The target is a DUF4406 domain-containing protein from Bacillota.

Target sequence: MKVYLAGKITGDPNYREKFAAAVKKLEERAGVTVISPAVTPEGLKKADYMRICFAMLESADAAVFLPDWEDSPGAQLEKHWCEYVGKKMVFLMEGAE

Starting antibody Fv: VH: EVQLVQSGAEVKKPGSSVKVSCKASGYTFTDYAMHWVRQAPGQGLEWIGEIEPLLEIAKYNQKFKDRATLTVDKSTSTAYMELSSLRSEDTAVYYCARLLVGIGYYVLDVWGQGTLVTVSS VL: DIQMTQSPSSVSASVGDRVTITCKASQSVYDYLAWYQQKPGKSPKLLIYKGNNRASGVPSRFSDSGSGTDFTLTISSLQPEDFATYFCQQSRRQLWTFGGGTKVEIK

Computed backbone of the complex, before any changes:
Amino acid sequence: MKVYLAGKITGDPNYREKFAAAVKKLEERAGVTVISPAVTPEGLKKADYMRICFAMLESADAAVFLPDWEDSPGAQLEKHWCEYVGKKMVFLMEGAE
Amino acid sequence: EVQLVQSGAEVKKPGSSVKVSCKASGYTFTDYAMHWVRQAPGQGLEWIGEIEPLLEIAKYNQKFKDRATLTVDKSTSTAYMELSSLRSEDTAVYYCARLLVGIGYYVLDVWGQGTLVTVSS
Amino acid sequence: DIQMTQSPSSVSASVGDRVTITCKASQSVYDYLAWYQQKPGKSPKLLIYKGNNRASGVPSRFSDSGSGTDFTLTISSLQPEDFATYFCQQSRRQLWTFGGGTKVEIK
């Protein structure tokens, strides 16, 4: 099962560590592969970033929203998209195991 | 029709464990997280924890972390809450409830009927 | 942790009265607030969330106002079926907390 991580990147100086920790925890589950937007190059225009991230999202079987997703306009767009197309969504709480 | 049907009332002695079941119907079980909330007699509502059934990820209220275990059986669309080392203070009605998420809201839109757990010596 | 304080703890009112219930958070929950109705012997039922979003089937006599720390549930004209306990709930922090409840008794 492929999952895409949605969460705050812009304005979070620690986003790489946050996403890496989530990837590690999720991939501990057998048969789970994580597609992370944190690997996307810095300095992209918002539209280019969103085009890349939507392609990643559409390649996944489900979207996993980090606890701070509401602080991210991009993650909010991804939630609306998942609702519209019927993609499965998972919402993590802080400290979830 | 969306329904959450819980197991029946239980009477337990201090120090024992209880496992409450919550069977979901009328919706896709793995699309919604399941919450557990309890209510002591004459008291308010207290959150126990959440289990996300697609990935089987649980989060607990710190008060219950050492004693509560949340699990699911996807094949039967059933959530379980187990509470160990029971005390008289654990006497309460235990509810399961389905989480609905939107921008600016996390709400419990469908509740089970409740399971009374009585802990007495 | 965020503490939710409800007032009054109970109210006795007549059919047709306006009933006001308040909920105060110990720190801002923005608009992450919901109200639940619980009738005697029954499970809670979602009533209103995020301001004036009424759950399906909830009559227009129920309304919500406020943001941040101070919130109010109003029943504009109390009906016999509104005899219940009402709880507020915040979901802003990792620990979900509920208010202590307000019992509405109809004379």
């Amino acid at each position: 099962m492929k999952v895409y991580l949605a969460g705050k990147i812009t304005g979070d100086p620690n986003y790489r560590e946050k996403f890496a920790a989530a990837v590690k925890k999720l991939e501990e589950r057998a048969g789970v592969t994580v597609i992370s937007p944190a690997v996307t190059p810095e300095g992209l225009k918002k539209a280019d970033y969103m085009r890349i991230c939507f392609a990643m999202l559409e390649s996944a079987d489900a979207a996993v929203f980090l606890p701070d997703w509401e602080d991210s306009p991009g993650a909010q767009l991804e939630k609306h998209w998942c609702e519209y197309v019927g993609k499965k969504m998972v919402f993590l709480m802080e400290g979830a195991e | 029709e969306v329904q959450l049907v819980q197991s029946g009332a239980e009477v337990k002695k201090p120090g024992s464990s209880v496992k409450v079941s919550c069977k979901a119907s009328g919706y896709t079980f793995t699309d919604y997280a399941m919450h557990w909330v309890r209510q002591a007699p004459g008291q308010g509502l207290e959150w126990i924890g959440e289990i996300e059934p697609l990935l089987e990820i649980a989060k607990y209220n710190q008060k219950f972390k050492d004693r509560a275990t949340l699990t699911v059986d996807k094949s039967t669309s059933t959530a379980y809450m187990e509470l160990s080392s029971l005390r008289s203070e654990d006497t309460a009605v235990y509810y399961c409830a389905r989480l609905l998420v939107g921008i600016g809201y996390y709400v419990l839109d469908v509740w089970g009927q409740g399971t009374l757990v009585t802990v007495s010596s | 942790d965020i503490q939710m304080t409800q007032s009054p703890s109970s109210v006795s009112a007549s059919v047709g009265d306006r009933v006001t219930i308040t909920c105060k958070a110990s720190q801002s929950v923005y608009d992450y607030l919901a109200w639940y109705q619980q009738k005697p012997g029954k499970s809670p039922k979602l009533l209103i969330y995020k301001g004036n979003n009424r759950a399906s089937g909830v009559p227009s006599r129920f309304s919500d106002s406020g943001s941040g720390t101070d919130f109010t549930l109003t029943i504009s004209s109390l009906q016999p079926e509104d005899f219940a306990t009402y709880f507020c709930q915040q979901s802003r922090r990792q620990l979900w907390t509920f208010g202590g409840g307000t019992k509405v008794e109809i004379k």

All structures and binding outcomes described here are computed predictions, not measurements.

## Variant 1: HC 57, 99 and 102

Binder residues are marked HC (heavy chain) or LC (light chain), each numbered sequentially. The HC mutations are I to V at position 57, L to D at 99 and G to N at 104. In the starting design, our first reference, HC I57 rests against target R29 and E97, HC L99 has no stable contact, and the HC G104 backbone hydrogen-bonds to target E70.

The binder bearing these mutations is predicted to underperform the reference by far. It cannot be placed reliably on the target, so contacts offer no explanation.

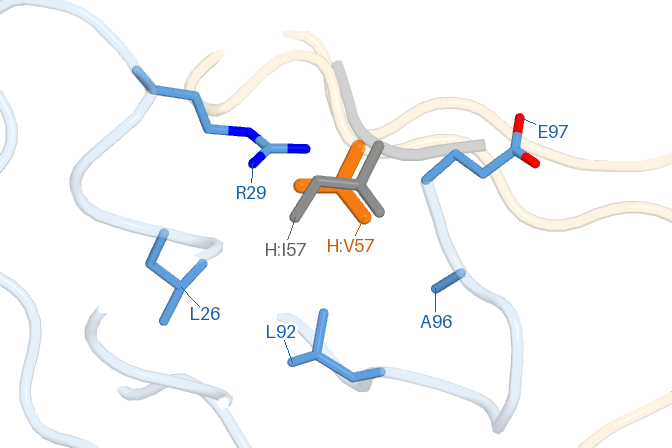
I to V at HC 57 near target R29 and E97, with the old side chain gray, the new one orange and target residues blue. The close-ups each come from a single predicted structure, whose polar contacts are dashed; a bond that most other predictions lack is treated as absent in the text.

## Variant 2: HC 55 and 101

We change L to E at HC position 55 and V to I at HC 101. The leucine touches target M1 and V90 and hydrogen-bonds through its backbone to R29; the valine touches target F91.

Once these mutations are introduced, the predicted interaction weakens greatly. No dependable pose emerges, though placing a charge against nonpolar side chains is a plausible cost.

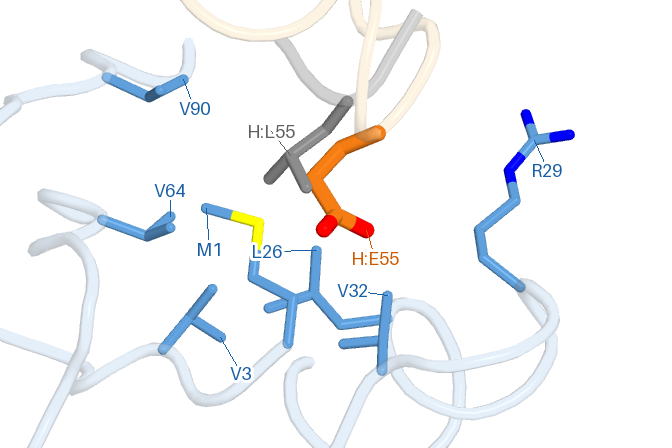
L to E at HC 55, with target M1, R29 and V90.

## Variant 3: HC 31 and 57

The mutations are D to F at HC position 31 and I to H at HC 57. The aspartate forms a salt bridge with target K88, and the isoleucine lies against target R29 and E97.

For this binder, the modelled association is strongly disfavored relative to the reference. Its placement is uncertain, but phenylalanine cannot form the salt bridge, which may contribute.

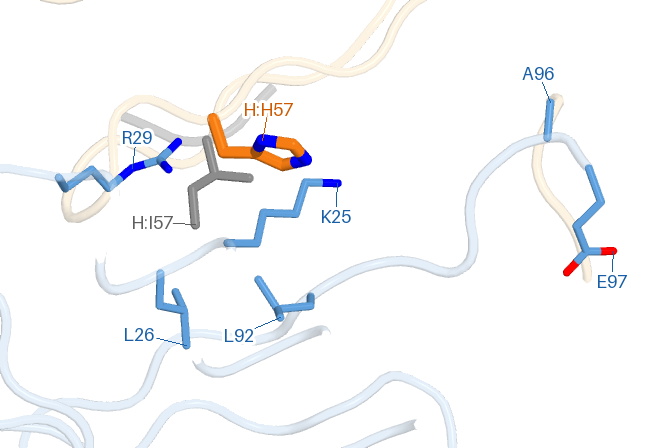
I to H at HC 57, with target R29, L92 and E97.

## Variant 4: HC 31, 102 and 106

The HC takes D to W at position 31, G to Q at 102 and Y to W at 106. The aspartate pairs with target K88, the glycine grazes target W69, E70 and K79, and the tyrosine hydrogen-bonds to target W69.

This binder is predicted to underperform the reference. HC W31 lies against target K87 and K88, HC Q102 brushes target K79 and E83, and HC W106 meets target W69 and F91. HC T30 and G104 also lose their hydrogen bonds. Added bulk seems a poor exchange for polar bonds.

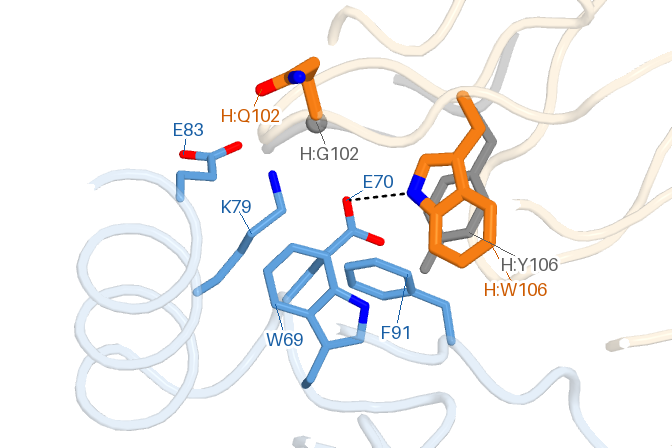
Y to W at HC 106 and G to Q at HC 102, with target W69, K79 and F91.

## Variant 5: HC 54 and 101

We change L to A at HC position 54 and V to I at HC 101. The leucine sits among target M1, K88 and V90, and the valine against target F91.

With both introduced, the computed interaction weakens. HC A54 reaches only target M1, and HC I101 just grazes target M89. The binder shifts, and target K88 pairs with HC E52 instead of HC D31. Lost nonpolar packing at either site could be responsible.

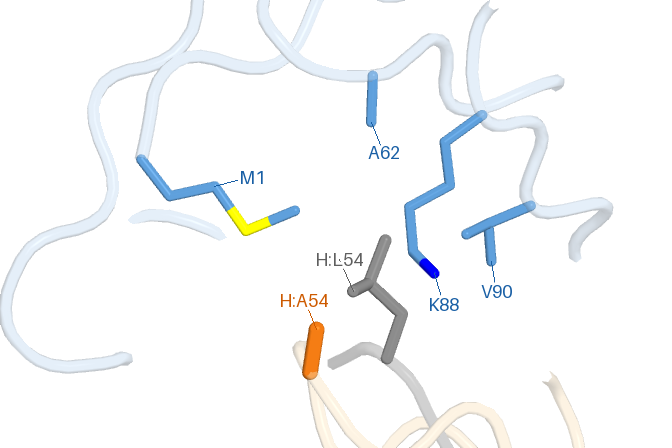
L to A at HC 54, with target M1, K88 and V90.

## Variant 6: HC 31, 56 and 106

The HC mutations are D to Q at position 31, E to D at 56 and Y to F at 106. The old residues respectively pair with target K88, skim target R29 and hydrogen-bond to target W69.

For the binder carrying them, predicted association is disfavored relative to the reference. Each new residue keeps the same neighbor, but the salt bridge and hydrogen bond are gone. This suggests that similar shape cannot replace the charge, the hydroxyl or both.

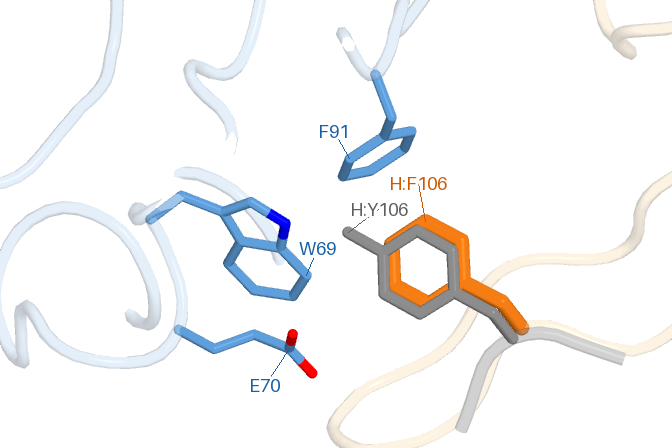
Y to F at HC 106, with target W69, E70 and F91.

## Variant 7: LC 32 and 93

We change Y to K at LC position 32 and R to H at LC 93. The tyrosine hydrogen-bonds to target E70; the arginine has no lasting contact.

The binder bearing this pair is predicted to outperform the reference, and replaces it. LC K32 forms a salt bridge with target E70, LC H93 has no stable partner, and LC Q94 now touches target M93. Charge pairing is the likeliest benefit, although neither mutation is tested alone.

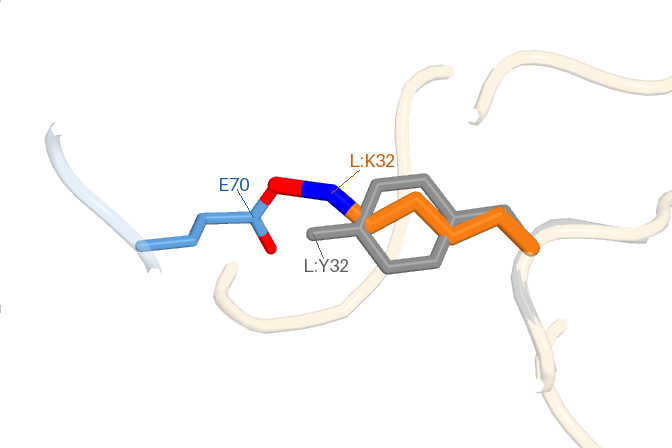
Y to K at LC 32, with target E70.

## Variant 8: HC 30 and 54

The mutations are T to I at HC position 30 and L to S at HC 54. The threonine hydrogen-bonds to target K88, while the leucine covers target M1, K88 and V90.

Once they are introduced, the modelled interaction weakens sharply. HC I30 bonds to target K88 through its backbone, and HC S54 hardly reaches the leucine's partners. As with alanine, a small side chain probably leaves this patch underfilled.

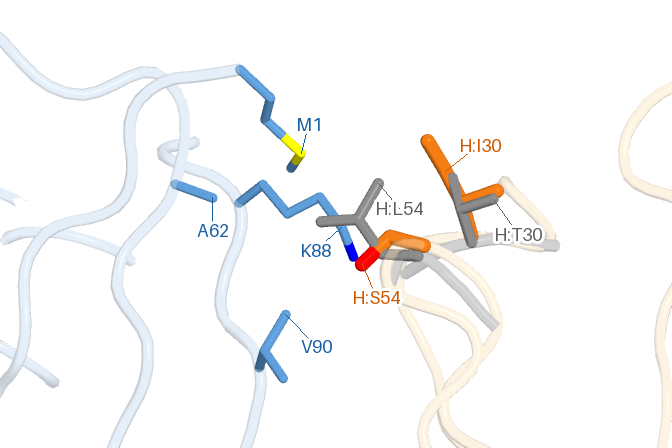
L to S at HC 54 and T to I at HC 30, with target M1, K88 and V90.

## Variant 9: LC 96

The only mutation is W to M at LC position 96, where tryptophan lightly touches target M93.

For this binder, computed association is disfavored relative to the reference. The methionine makes no stable contact, and HC I57 parts from target L92. The aromatic ring may act indirectly, supporting nearby loops.

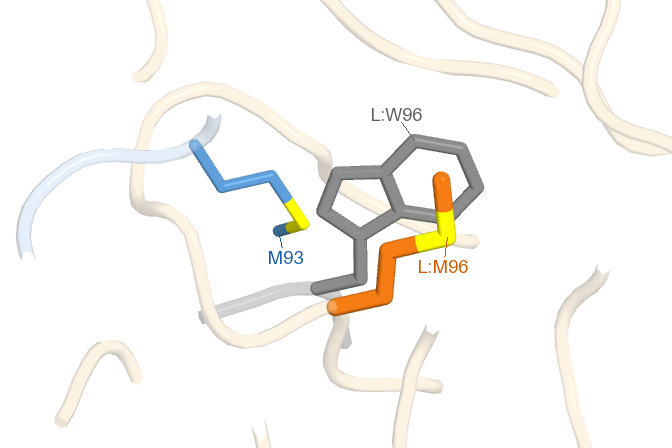
W to M at LC 96, with target M93.

## Variant 10: HC 54

We change L to I at HC position 54, which contacts target M1, K88 and V90.

The binder bearing isoleucine is predicted to perform like the reference, which keeps leucine. The same contacts persist, suggesting that nonpolar bulk matters more here than where the side chain branches.

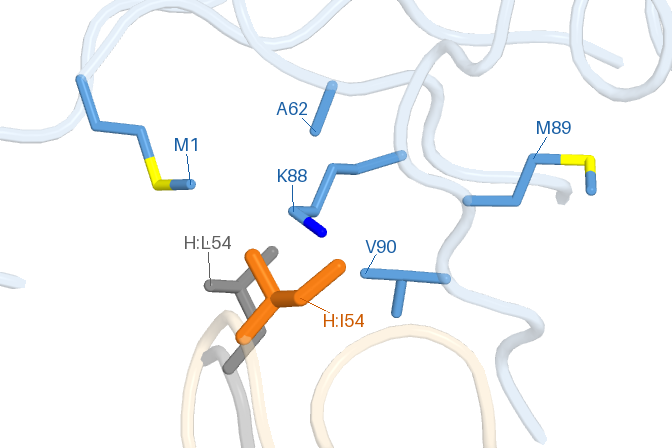
L to I at HC 54, with target M1, K88 and V90.

## Variant 11: HC 50 and 55, LC 32

The mutations are E to D at HC position 50, L to N at HC 55 and K to R at LC 32. The glutamate touches target M93, the leucine contacts target M1, V90 and R29, and the lysine pairs with target E70.

Once all three are introduced, the predicted interaction weakens greatly. Without a reliable pose the cause is unclear, although HC 55 turns polar here, as in variant 2.

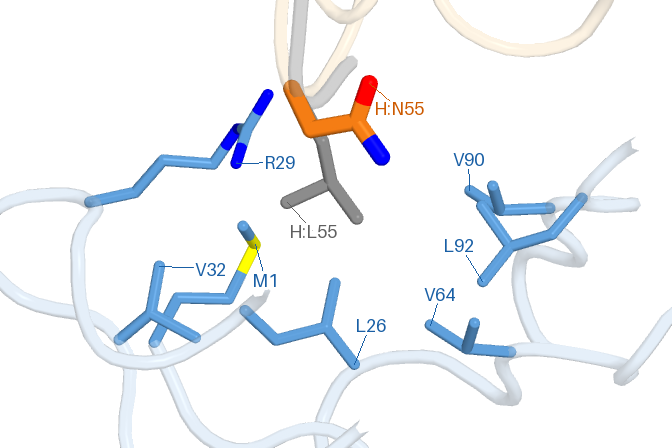
L to N at HC 55, laid onto the earlier design's pose, with target M1, R29 and V90.

## Variant 12: HC 52 and 103, LC 96

We change E to W at HC position 52, I to Y at HC 103 and W to F at LC 96. The glutamate rests on target V90, the isoleucine on target W69, Q76 and H80, and the old tryptophan grazes target M93.

For the binder carrying these mutations, predicted association is favored over the reference, and all three are carried forward. HC W52 covers target V90 and F91 and hydrogen-bonds to the F91 backbone. HC Y103 lies against target W69, K79, H80 and E83, hydrogen-bonding to the last two. LC F96 has no stable contact. Both new HC rings combine broad packing with a hydrogen-bond donor, a likely advantage, though their shares cannot be separated.

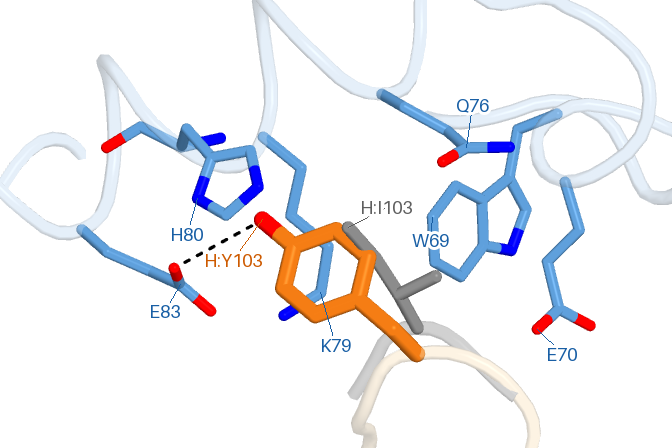
I to Y at HC 103, with target W69, K79, H80 and E83.

## Variant 13: HC 52 and 103, LC 32

The mutations are W to Y at HC position 52, Y to R at HC 103 and K to F at LC 32. The old HC residues make the contacts just described, and the lysine pairs with target E70.

This binder is predicted to underperform the reference by a wide margin. HC Y52 keeps the packing without the backbone bond, while HC R103 and LC F32 find no steady partner. Losing polar anchors at several sites together probably explains the drop.

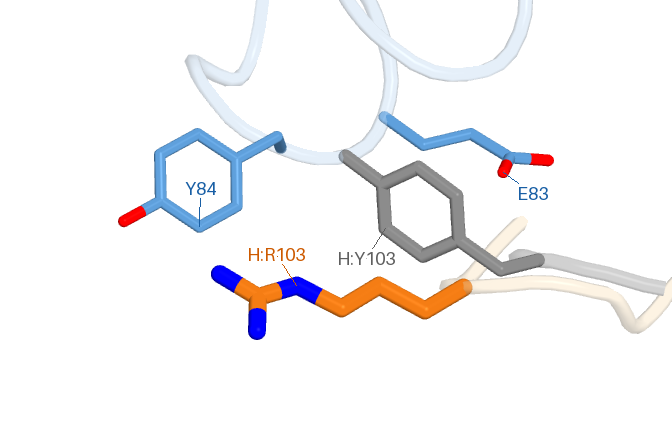
Y to R at HC 103, with the old binder laid onto the new pose, near target E83 and Y84.

## Variant 14: HC 54 and 59

We change L to R at HC position 54 and K to E at HC 59. The leucine meets target M1, K88 and V90; the lysine meets target M93, A96 and E97.

With these introduced, the computed interaction weakens severely. HC R54 keeps its neighbors but brings positive charge beside target K88. HC E59 gains a salt bridge to target K25 yet leaves A96 and the acidic E97. Repulsion at either site may outweigh the new bridge.

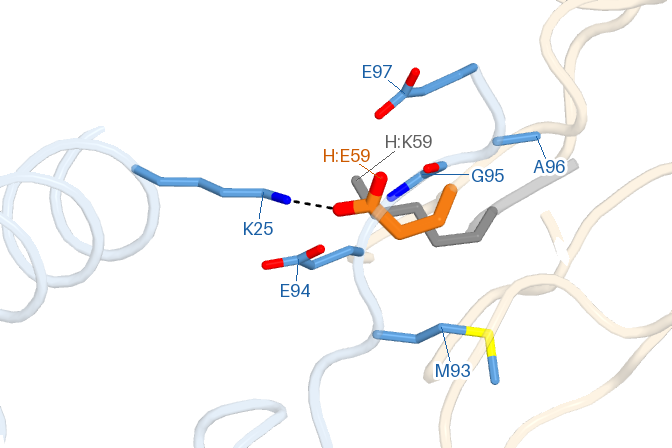
K to E at HC 59, with target K25, M93 and E97.

## Variant 15: LC 94

The mutation is Q to G at LC position 94. The glutamine touches target M93 and hydrogen-bonds to the target E94 backbone.

For the binder carrying glycine, modelled association is on par with the reference, so glutamine stays. LC G94 only skims target M93, but LC F96 now meets that residue and HC L55 meets target M1, perhaps compensating.

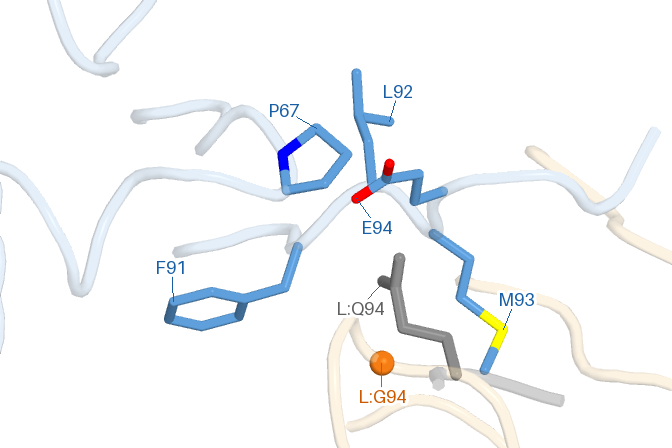
Q to G at LC 94, with target M93 and E94.

## Variant 16: HC 57

We change I to V at HC position 57, this time alone. The isoleucine lies against target R29 and L92.

The binder bearing valine is predicted to underperform the reference. One carbon smaller, valine scarcely reaches either partner, and packing is lost between HC K59 and target E97 and between HC Y103 and target E83. Isoleucine's reach apparently helps seat the binder.

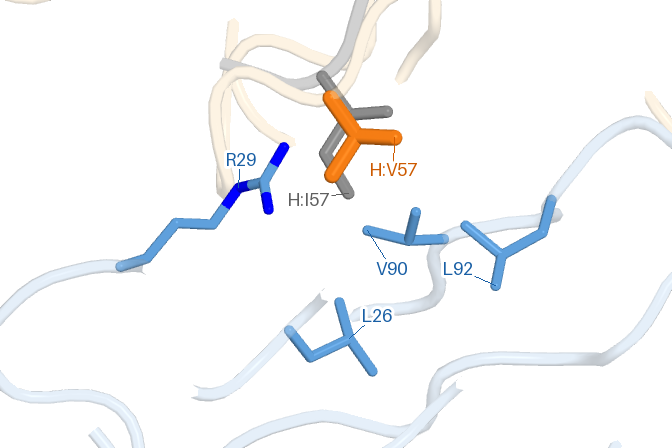
I to V at HC 57, with target R29 and L92.

## Variant 17: LC 95

The mutation is L to P at LC position 95, where leucine brushes target M93.

Once proline is introduced, the predicted interaction strengthens, and this becomes the reference. Proline has no stable target contact itself. Instead, HC W47 moves from target M93 to A96, HC Y106 replaces HC E50 against target M93, and HC L55 gains target M1. Proline restricts the backbone, so it may reshape its loop and reposition its neighbors.

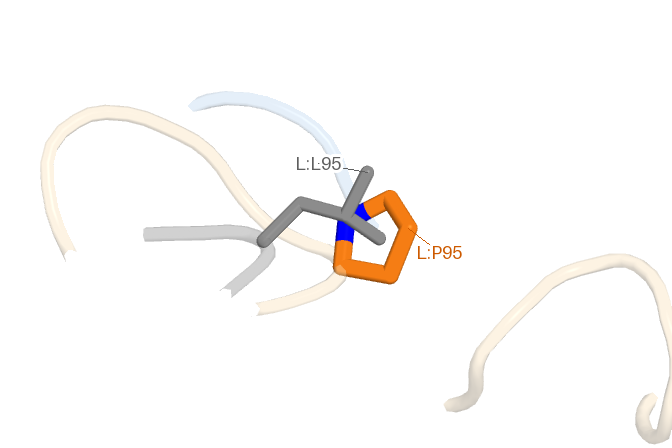
L to P at LC 95, with no target residue near enough to draw.

## What the predictions favor

Variant 17 is the best design overall, with predicted binding far better than the start. It combines HC W52 and Y103 with LC K32, H93, P95 and F96.

Final design: VH: EVQLVQSGAEVKKPGSSVKVSCKASGYTFTDYAMHWVRQAPGQGLEWIGEIWPLLEIAKYNQKFKDRATLTVDKSTSTAYMELSSLRSEDTAVYYCARLLVGYGYYVLDVWGQGTLVTVSS VL: DIQMTQSPSSVSASVGDRVTITCKASQSVYDKLAWYQQKPGKSPKLLIYKGNNRASGVPSRFSDSGSGTDFTLTISSLQPEDFATYFCQQSRHQPFTFGGGTKVEIK

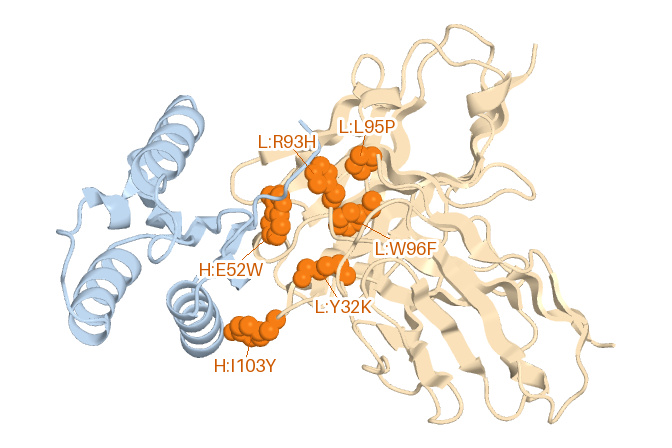
The whole final complex, with the target pale blue, the binder pale orange and side chains that differ from the start as orange spheres.

The predictions favor sizeable nonpolar side chains along target M1, R29 and V90: leucine or isoleucine at HC 54, leucine at HC 55 and isoleucine at HC 57. They also favor rings that can hydrogen-bond, with HC W52 at target F91, HC Y103 at target H80 and E83, and HC Y106 at target W69.

Complementary charges complete the modelled interface: HC D31, aided by HC T30, faces target K88, and LC K32 faces target E70. Proline at LC 95 and an aromatic residue at LC 96 appear to support the arrangement, while LC 94 tolerates losing its side chain.

The predictions argue against shrinking HC 54 or 57, making HC 55 polar, placing like charges together, and trading polar bonds for bulk alone. These lessons are firmest where single mutations test them; those drawn from combined mutations remain inferences.